# Reading a nanobody interface, one mutation at a time

The target is a bacterial methyltransferase family protein, and the binder is a nanobody; residues are numbered sequentially along each chain.

Target sequence: MAAENPGTVIEIGLAYGSSALAIGEALISVGGKRHLILDPFQESEFRDAGWKAIRAAQLDGIATLLRERSQIALPRFATEGLSADAAFVDGSHVFHNVFIDLYYLQMVIRPGGLVVLDDYWWPGVATAAHYFETNLGWQSQEVANGTPGRLRALRLPESPVKSDFRRLTPFWL
Starting nanobody sequence: QVQLVESGGGLVQAEGSLRLSCLVSGDASNMLAIGWYRQAPGKQREFVARINSDGGTDYADSVRGRFTISKDNSKKTLYLQMGSLQPEDTAVYYCRLDLASIYWGQGTQVTVSS

Structure prediction before any mutation:
């Protein structure tokens, strides 16, 4: 028996599954090991349409749907030492929910890892991301062809930036 | 530190039944999922069945209705009850445990003769 340290991608929000299908295909192409999807409302709001799409594409062996809120799962992942290479954030568009997701993702995503936010054109999403860019050293990365302003890709620093409680760089947009 | 040992494989005739076991040693209390995968000669390893941390189960379409996954927490054992076996079910069956890391067993051979 051998332990593997998997190439793991976390996705917050599944909805109808279009991003999850793309992520699953990309993981297979590079030999990735695990796609963890957090969506507590998949059945109630989407009648499991996104999960059914994943099954129909035969991606259910690499994708695991956890029907939990990210505010519960992500701290648990951090405490348990789970390390992921990337995350796709497409859950709530409300500032504090996005901020909390990003806060815990900095503990779960490896140094130099990637966080991609969907619907960046909403002010709550953009403002939450801006805090991490201006105060914690996350750096924007160009996104290949797509709808302008929809996606924001952020690279986590290779060395964590410490918060200084005496200073706050303004981040509101 | 976590180890997985499969057992229960063997030779069985088509339409027969077989029960696989996977004994989990070590601390698995914070599991994300535990399940079965299989690999036929010359093919890639494929998903068979999984129990998620919320107790829900997922099955590959090729085994739905024929296989049943279950676990006994007191015995730290995962089971796969396989019924209506067909020659295409012939493979090495692997137990997989998802914690922060992914753990695999060494596998157990299942051979279904026609």
């Amino acid at each position: 028996m051998a332990a593997e340290n998997p190439g793991t991608v976390i996705e917050i929000g599944l909805a109808y599954g279009s991003s999850a299908l793309a992520i699953g295909e990309a993981l297979i192409s590079v030999g990735g090991k695990r796609h963890l999807i957090l969506d507590p409302f998949q059945e109630s709001e989407f009648r499991d349409a996104g999960w059914k799409a994943i099954r129909a594409a035969q991606l259910d062996g690499i994708a695991t749907l956890l029907r939990e809120r990210s505010q519960i799962a992500l701290p648990r992942f951090a405490t348990e030492g789970l390390s992921a290479d990337a995350a796709f954030v497409d859950g709530s568009h409300v500032f504090h929910n996005v901020f909390i997701d990003l806060y815990y993702l900095q503990m779960v995503i490896r140094p130099g890892g990637l966080v991609v936010l969907d619907d960046y054109w909403w002010p709550g999403v953009a403002t939450a991301a801006h805090y991490f860019e201006t105060n914690l050293g996350w750096q924007s990365q160009e996104v290949a062809n797509g709808t302008p302003g929809r996606l924001r890709a952020l690279r986590l620093p290779e060395s964590p930036v410490k918060s200084d409680f005496r200073r706050l760089t303004p981040f509101w947009l | 530190q976590v180890q997985l040992v499969e057992s229960g494989g063997g030779l069985v005739q088509a339409e027969g039944s077989l029960r696989l076991s996977c004994l989990v040693s070590g601390d698995a209390s914070n599991m994300l999922a535990i399940g079965w995968y299989r690999q036929a000669p010359g093919k890639q390893r494929e998903f068979v069945a999984r129990i998620n941390s919320d107790g829900g189960t997922d099955y590959a379409d090729s085994v739905r209705g024929r296989f049943t996954i279950s676990k006994d927490n007191s015995k730290k054992t995962l089971y796969l009850q396989m019924g209506s076996l067909q020659p295409e079910d012939t493979a090495v069956y692997y137990c997989r445990l998802d914690l922060a890391s992914i753990y695999w067993g060494q596998g157990t051979q299942v051979t279904v003769s026609s």

Every structure and every effect on binding described here is computed; none has been measured in an experiment.

## Candidate 1: p.Asp58Leu and p.Ser101Thr

Problem: Asp58, in the nanobody's second binding loop (CDR2), rests against the target's Trp51. Ser101, in the third loop (CDR3), only grazes the target's Glu4. Does changing them to Leu58 and Thr101 make the modelled association less stable?

Solution: Yes, the association is predicted to become less stable, so the starting design remains the incumbent. Leu58 touches Trp51, Arg55 and Asp60, but the nanobody shifts on the target: Tyr37 leaves Gly61, and Leu32 trades Phe77 for Leu66. A likely factor is that a greasy leucine suits charged Arg55 and Asp60 poorly, though the mutations were made together.

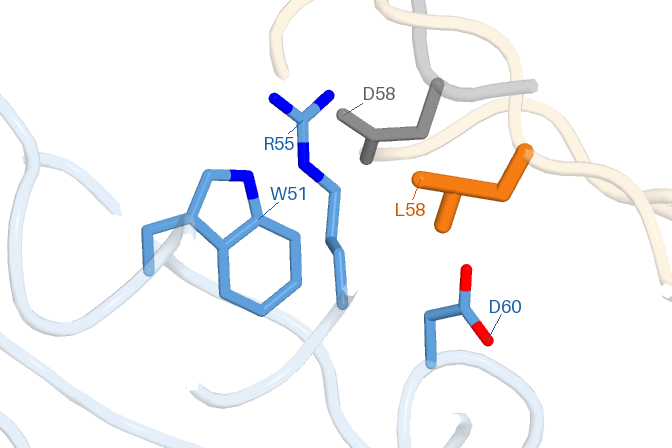
p.Asp58Leu near target residues Trp51, Arg55 and Asp60, with the old side chain in gray, the new one in orange and the target in blue. Throughout, dashed lines are the polar contacts of just the one model drawn; the text goes by what most predictions agree on, which may be fewer bonds.

## Candidate 2: p.Thr57Ile and p.Ile102Val

Problem: Thr57 in CDR2 has no lasting contact with the target. Ile102 in CDR3 pairs backbone to backbone with the target's Glu4 and lies against Pro6 and Arg34. I would be grateful to learn whether the double variant is expected to keep, gain or lose binding.

Solution: It is likely to gain binding, and both mutations are carried forward in a new incumbent. Val102 keeps the Glu4 pairing and the Pro6 contact but gives up Arg34, while Ile57 still touches nothing. Elsewhere, the side chain of Asp54 gains a hydrogen bond to the backbone of the target's Arg67. That may help, but the contacts do not fully explain the gain.

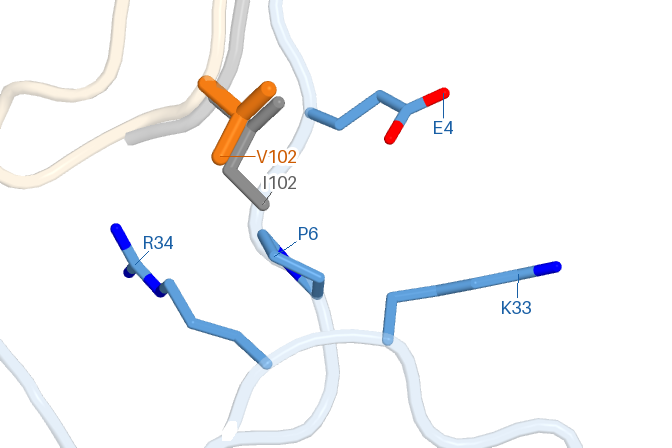
p.Ile102Val near target residues Glu4, Pro6, Lys33 and Arg34.

## Candidate 3: p.Leu99Met and p.Tyr103Arg

Problem: In CDR3, the backbone of Leu99 hydrogen-bonds to the target's Arg34, and the ring of Tyr103 covers the target's Ala3. Predict the direction in which the two mutations together shift affinity for the target.

Solution: Downward; affinity likely drops by a large margin, and the incumbent stays. Met99 keeps the backbone bond, but Arg103 finds no lasting partner. Ser101 also loses its hydrogen bond to Asn5, and Val102 loses both Glu4 and Pro6. Presumably a charged, flexible arginine is a poor substitute for an aromatic ring over small, nonpolar Ala3.

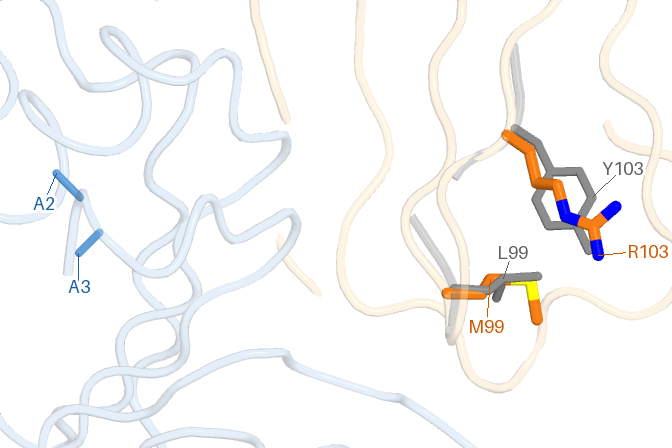
p.Leu99Met and p.Tyr103Arg near target residues Ala2 and Ala3.

## Candidate 4: p.Ser53Asp and p.Asp98Tyr

Problem: Ser53 in CDR2 lightly brushes the target's Leu66, Glu68 and Arg76. Asp98 in CDR3 forms a salt bridge with the target's Arg34. Would it be possible to tell me how predicted binding shifts, if at all, when they become Asp53 and Tyr98?

Solution: It is predicted to shift sharply downward, and the incumbent stays. The model finds no reliable placement for the variant, so there are no new contacts to read. The likeliest loss is the salt bridge, since tyrosine carries no negative charge to offer Arg34, but the pair cannot be separated here.

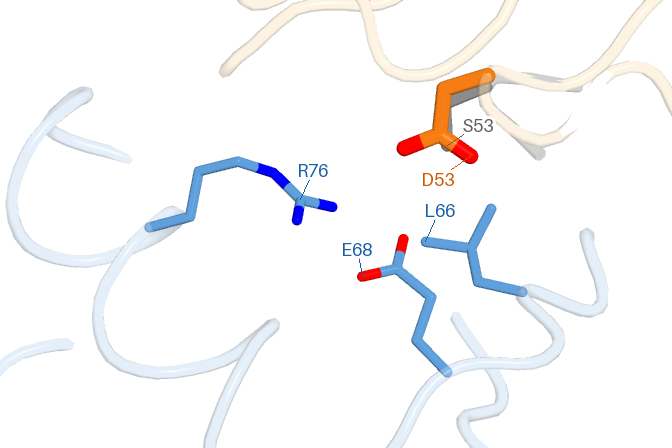
p.Ser53Asp, laid onto the earlier design's pose, near target residues Leu66, Glu68 and Arg76.

## Candidate 5: p.Ala100Gln and p.Ser101Gln

Problem: These neighbors sit in CDR3. Ala100 hydrogen-bonds to the target's Arg34 through its backbone and nestles against Leu82; Ser101 hydrogen-bonds to the target's Asn5. Does the double glutamine variant bind more tightly than the incumbent does?

Solution: No, it is predicted to bind far less tightly, and the incumbent stays. Gln100 keeps its backbone bond but leaves Leu82, and Gln101 merely grazes Arg34. Asp98 loses its salt bridge with Arg34, Val102 its pairing with Glu4, and Asp54 its bond to Arg67. Arg96 gains a bond to the backbone of the target's Lys33. Two bulkier side chains in a row may disturb the loop.

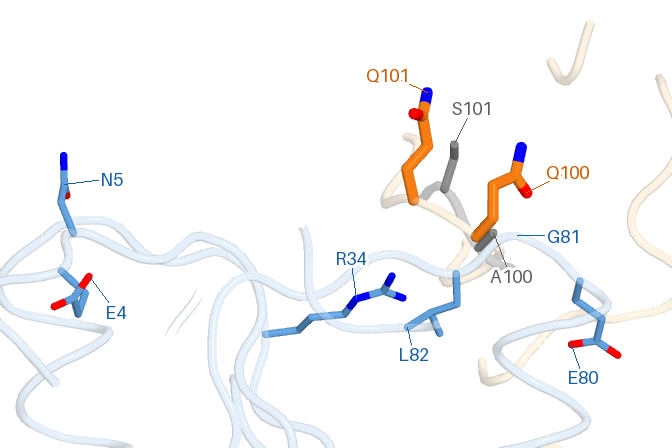
p.Ala100Gln and p.Ser101Gln near target residues Glu4, Asn5, Arg34, Glu80, Gly81 and Leu82.

## Candidate 6: p.Asp98Ser

Problem: Asp98 in CDR3 is changed alone. In the incumbent it forms a salt bridge with the target's Arg34. What is the predicted binding outcome of replacing it with serine?

Solution: A large reduction is predicted, and the incumbent stays. The model cannot settle on a bound arrangement. Serine is small and polar but uncharged, so it cannot form a salt bridge with Arg34, which probably accounts for much of the loss. With no other change present, the drop belongs to this position.

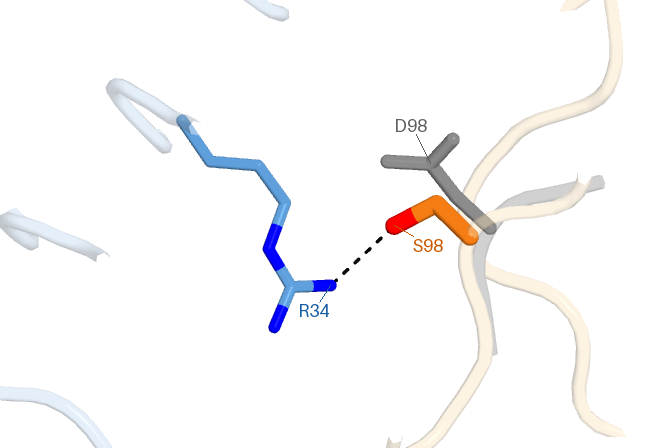
p.Asp98Ser near target residue Arg34.

## Candidate 7: p.Leu32Tyr and p.Ala100Tyr

Problem: Leu32, in the first binding loop (CDR1), lies on the target's Phe77. Ala100 in CDR3 touches Leu82 and holds Arg34 through its backbone. Does placing tyrosine at both positions make the modelled association less stable?

Solution: Yes, the association is predicted to become much less stable, and the incumbent stays. No trustworthy pose emerges, so no replacement contacts can be described. Tyrosine is larger than either original residue, especially alanine, and crowding is a reasonable guess; which mutation matters more is unknown.

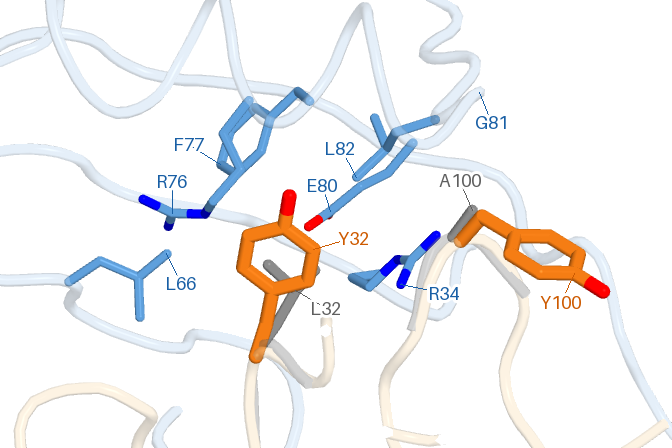
p.Leu32Tyr and p.Ala100Tyr, laid onto the earlier design's pose, near target residues Arg34, Leu66, Arg76, Phe77, Glu80, Gly81 and Leu82.

## Candidate 8: p.Asn52Tyr and p.Tyr103Ile

Problem: Asn52 in CDR2 makes slight contact with the target's Thr64, Leu65 and Leu66. Tyr103 in CDR3 covers Ala3. Is the variant with Tyr52 and Ile103 expected to keep, gain or lose binding to the target?

Solution: It is likely to lose a great deal of binding, and the incumbent stays. Tyr52 sits more firmly on Thr64 and Leu66, and Arg50 gains a hydrogen bond to Thr64. Yet Ile103 has no lasting contact, Asp54 and Ser101 lose their hydrogen bonds to Arg67 and Asn5, and Asp58 no longer rests on Trp51. The bulk of Tyr52 may cost more nearby than it earns.

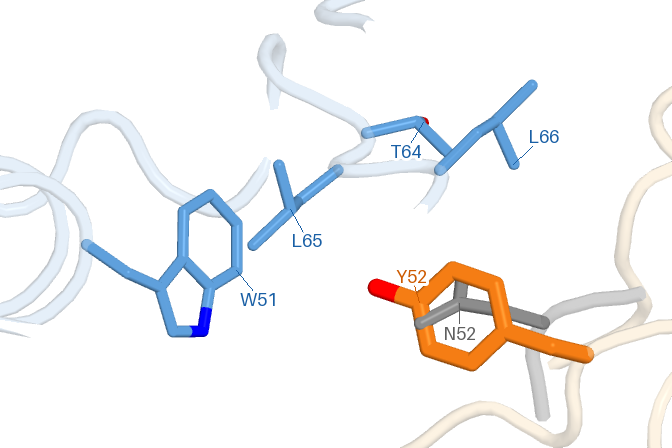
p.Asn52Tyr near target residues Trp51, Thr64, Leu65 and Leu66.

## Candidate 9: p.Arg50Phe and p.Leu99Tyr

Problem: Arg50 in CDR2 uses its side chain to hydrogen-bond to the backbone of the target's Asp60 and Ala63, and it also touches Thr64. Leu99 in CDR3 bonds to Arg34 through its backbone. Predict the direction in which Phe50 and Tyr99 shift affinity.

Solution: Downward; affinity likely falls steeply, and the incumbent stays. The variant yields no dependable pose. Phenylalanine's side chain cannot hydrogen-bond, so the links to Asp60 and Ala63 cannot be replaced in kind. That is a plausible cause, though Tyr99 may contribute.

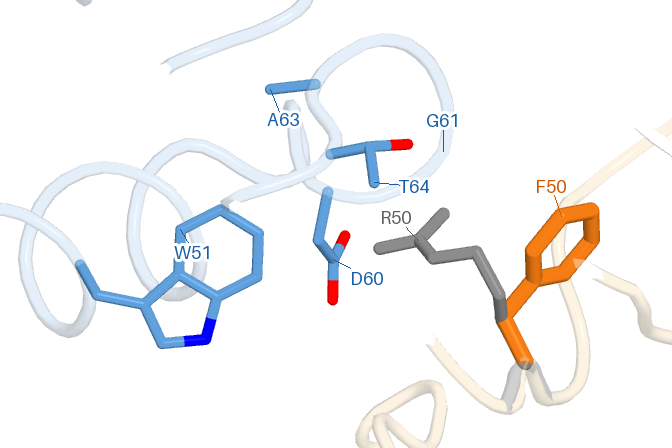
p.Arg50Phe, laid onto the earlier design's pose, near target residues Trp51, Asp60, Gly61, Ala63 and Thr64.

## Candidate 10: p.Asn52Gln and p.Ser53Trp

Problem: Both residues sit in CDR2 and touch the target only lightly, Asn52 at Thr64, Leu65 and Leu66, and Ser53 at Leu66, Glu68 and Arg76. How, if at all, is binding predicted to shift with Gln52 and Trp53?

Solution: It is predicted to shift strongly downward, and the incumbent stays. Without a reliable pose, the contacts cannot explain the result. Both new side chains are larger, tryptophan greatly so, and crowding against this surface is one possibility.

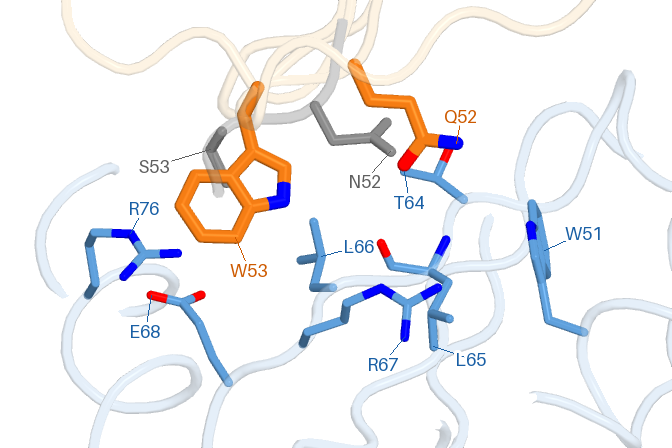
p.Ser53Trp and p.Asn52Gln near target residues Trp51, Thr64, Leu65, Leu66, Arg67, Glu68 and Arg76.

## Candidate 11: p.Arg50Ser and p.Asp58Ala

Problem: Arg50 bonds to the backbone of the target's Asp60 and Ala63 and touches Thr64. Asp58, also in CDR2, hydrogen-bonds to Trp51 and rests against it. Does the variant with Ser50 and Ala58 bind more tightly than the incumbent does?

Solution: No, it is predicted to bind less tightly, and the incumbent stays. Ser50 reaches nothing lasting, and Ala58 touches Asp60 instead of Trp51. There is some compensation: Asn30 bonds to Glu80, Asn52 to the backbone of Leu65, and Asp54 forms a salt bridge with Arg67 in place of its backbone bond. Shorter side chains probably cannot span the gaps left behind.

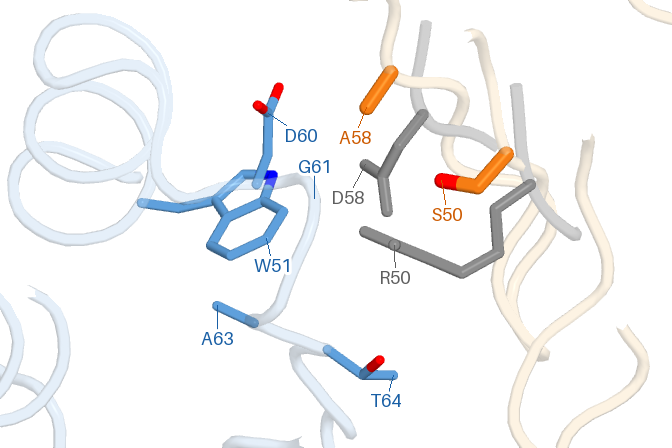
p.Arg50Ser and p.Asp58Ala near target residues Trp51, Asp60, Gly61, Ala63 and Thr64.

## Candidate 12: p.Arg50Leu and p.Tyr103Val

Problem: Arg50 again holds the backbone of Asp60 and Ala63, and Tyr103 covers Ala3. What is the predicted binding outcome of changing them to leucine and valine?

Solution: A large reduction is predicted, and the incumbent stays. Leu50 only skims the target's Arg55, and Val103 has no lasting contact. The nanobody moves: Tyr37 bonds to Asp60 rather than Gly61, Phe47 slides from Asp60 and Gly61 to Arg55, and Gln44 meets the target's Gln58. Leucine cannot hydrogen-bond through its side chain, which may let the original pose slip.

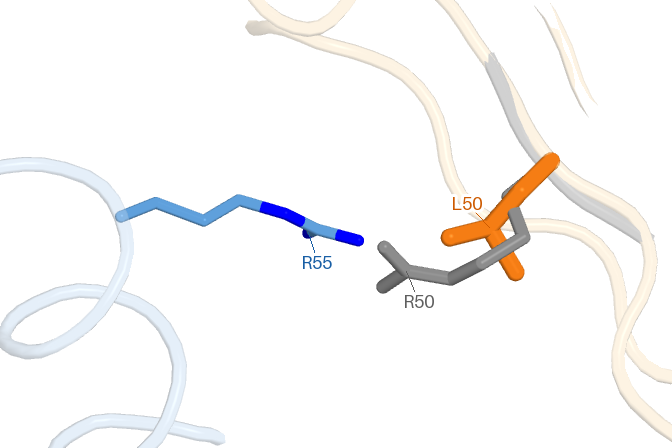
p.Arg50Leu near target residue Arg55, with the old binder laid onto the new pose.

## Candidate 13: p.Arg96His and p.Asp98Pro

Problem: Both residues belong to CDR3 and face the target's Arg34. Arg96 makes only slight contact with it, whereas Asp98 forms the salt bridge. Do the mutations make the modelled association less stable?

Solution: Yes, the association is predicted to become much less stable, and the incumbent stays. No convincing pose is found. Proline has no charge with which to answer Arg34, so the missing salt bridge is again the likely problem, with any share due to His96 unresolved.

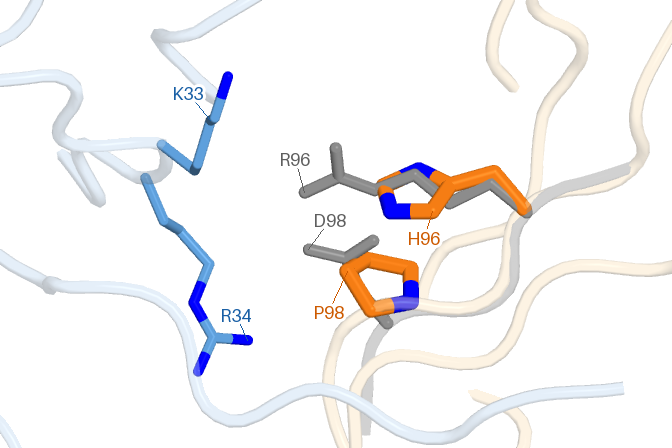
p.Asp98Pro and p.Arg96His, laid onto the earlier design's pose, near target residues Lys33 and Arg34.

## Candidate 14: p.Asp54Leu and p.Tyr59Val

Problem: Asp54 in CDR2 hydrogen-bonds through its side chain to the backbone of the target's Arg67. Tyr59, in the same loop, grazes Asp60. Is the variant with Leu54 and Val59 expected to keep, gain or lose binding?

Solution: It is likely to lose much of its binding, and the incumbent stays. The model gives no dependable pose. Leucine offers neither a hydrogen bond nor a negative charge near Arg67, a plausible reason for the loss, but the effect of Val59 is not isolated.

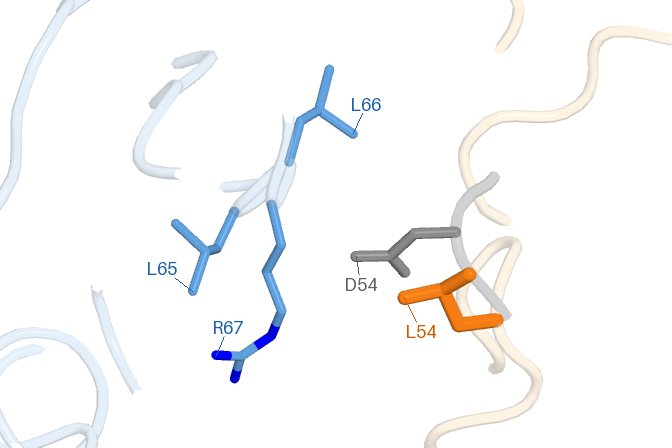
p.Asp54Leu near target residues Leu65, Leu66 and Arg67.

## Candidate 15: p.Arg50Gln

Problem: Here Arg50 changes alone, leaving its bonds to the backbone of Asp60 and Ala63 and its contact with Thr64 at stake. Predict the direction in which glutamine shifts affinity for the target.

Solution: Downward; affinity likely drops by a large margin, and the incumbent stays. Gln50 just reaches Arg55, and the pose shifts. Tyr37 turns from Gly61 to Asp60, Phe47 leaves Asp60 for Arg55, Gln44 meets Gln58, and Leu32 loses Phe77. Glutamine is polar but shorter and uncharged, so polarity alone seems insufficient here.

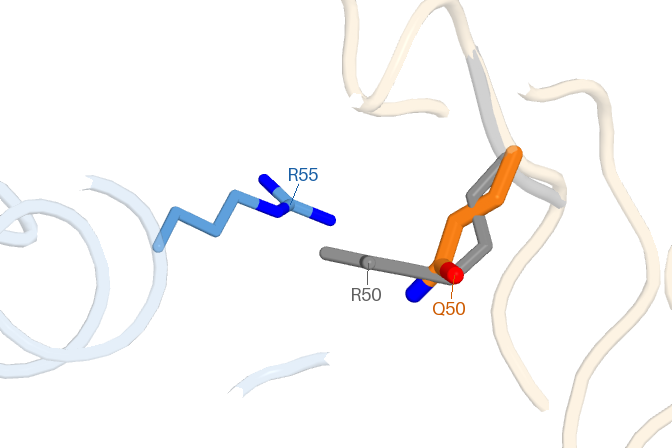
p.Arg50Gln near target residue Arg55, with the old binder laid onto the new pose.

## Candidate 16: p.Asn52Thr

Problem: Asn52 in CDR2 has only slight contact with the target's Thr64, Leu65 and Leu66. How, if at all, is binding predicted to shift when it alone becomes threonine?

Solution: It is predicted to shift upward, and p.Asn52Thr joins the incumbent. Thr52 settles against Leu66, Asn30 gains a hydrogen bond to Glu80, and Asp54 now rests on Arg67. Threonine is compact and carries a methyl group, which probably suits greasy Leu66 better than asparagine's fully polar tip.

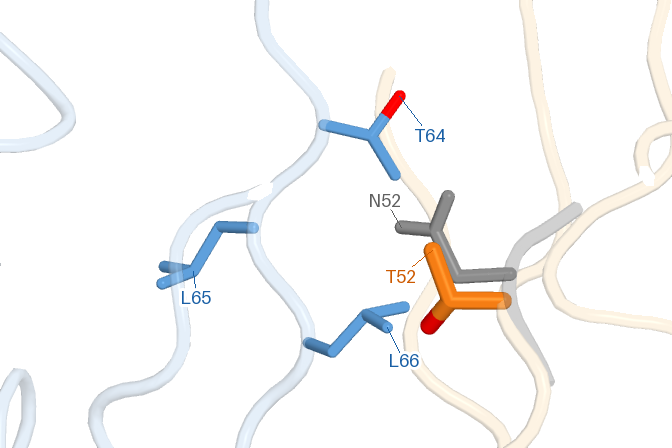
p.Asn52Thr near target residues Thr64, Leu65 and Leu66.

## Candidate 17: p.Ser53Tyr and p.Ser101Lys

Problem: In the incumbent, Ser53 in CDR2 hydrogen-bonds to the target's Glu68, and Ser101 in CDR3 to Asn5. Does the variant with Tyr53 and Lys101 bind more tightly than the incumbent does?

Solution: No, it is predicted to bind about as tightly, so the incumbent stays. Tyr53 spreads over Leu66, Glu68 and Arg76, while Lys101 only grazes Glu4 and Arg34. Met31 gains a backbone bond to Arg76, Val102 touches Glu4, and Trp104 pairs with the backbone of Ala2. These gains may simply offset the lost serine bonds.

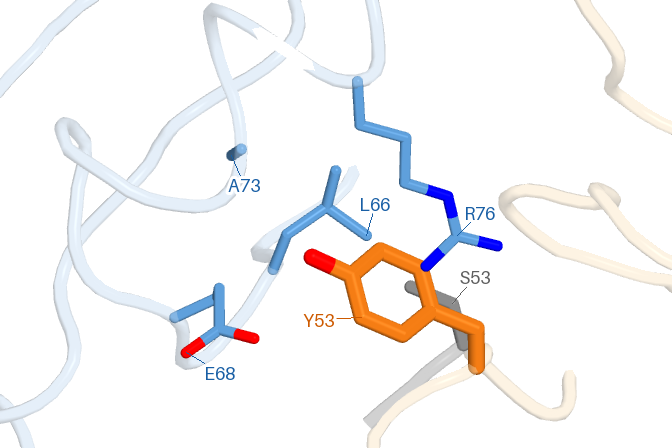
p.Ser53Tyr near target residues Leu66, Glu68, Ala73 and Arg76.

## Candidate 18: p.Leu32Ile and p.Ser53Ile

Problem: Leu32 in CDR1 lies on the target's Phe77, and Ser53 in CDR2 hydrogen-bonds to Glu68. What is the predicted binding outcome of putting isoleucine at both positions?

Solution: An improvement is predicted, and both mutations join the incumbent. Ile32 touches Leu36, Leu66 and Phe77, a wholly nonpolar group. Ile53 gives up Glu68 and lies against Arg76, while Asp54 also reaches Leu66. Better greasy contact around Leu66 is the likely reason, though the two mutations' shares are unknown.

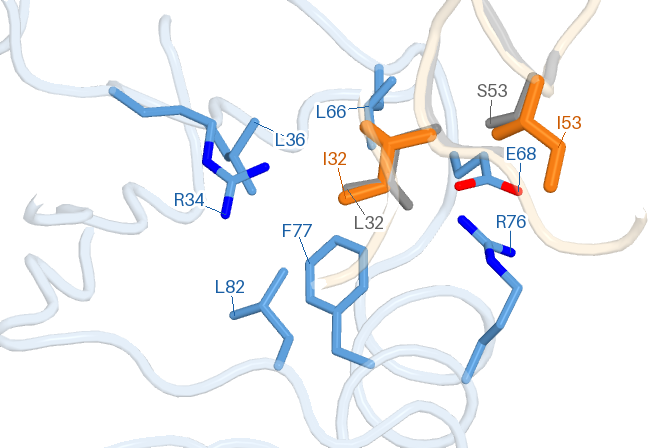
p.Leu32Ile and p.Ser53Ile near target residues Arg34, Leu36, Leu66, Glu68, Arg76, Phe77 and Leu82.

## The best design

The last incumbent is the best overall, predicted to bind far better than the start. It carries p.Leu32Ile, p.Asn52Thr, p.Ser53Ile, p.Thr57Ile and p.Ile102Val.

Final nanobody sequence: QVQLVESGGGLVQAEGSLRLSCLVSGDASNMIAIGWYRQAPGKQREFVARITIDGGIDYADSVRGRFTISKDNSKKTLYLQMGSLQPEDTAVYYCRLDLASVYWGQGTQVTVSS

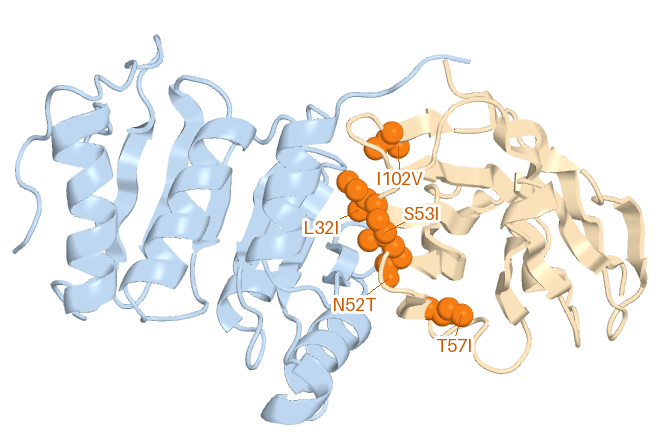
The whole final complex, with the target in pale blue, the binder in pale orange and the side chains that differ from the start as orange spheres.

## What this target wants from a binder

The predictions favor a negative charge at binder position 98, facing the target's Arg34. Serine alone fails badly there, and the pairs containing tyrosine or proline fare no better. They also favor arginine at 50, holding the backbone of Asp60 and Ala63: glutamine alone is far worse, and every pair that replaces this arginine loses.

Other preferences are less certain because the mutations came in pairs. Aspartate looks worth keeping at 58, beside Trp51, and at 54, near Arg67. Tyrosine looks worth keeping at 103, since arginine, isoleucine and valine all lose Ala3.

Around Leu36, Leu66 and Phe77, compact nonpolar surface is favored. Threonine at 52 helps on its own, and isoleucine at 32 and 53 helps as a pair. Larger residues at 52 appear only in losing pairs; at 53, tryptophan does too, while tyrosine is neutral alongside Lys101. In CDR3, valine at 102 belongs to a winning pair, and small residues at 100 and 101 look safer than two bulky neighbors.

The predictions therefore advise keeping the charged anchors, filling the greasy patch with modest side chains, and avoiding bulk or lost charge where the fit is already close.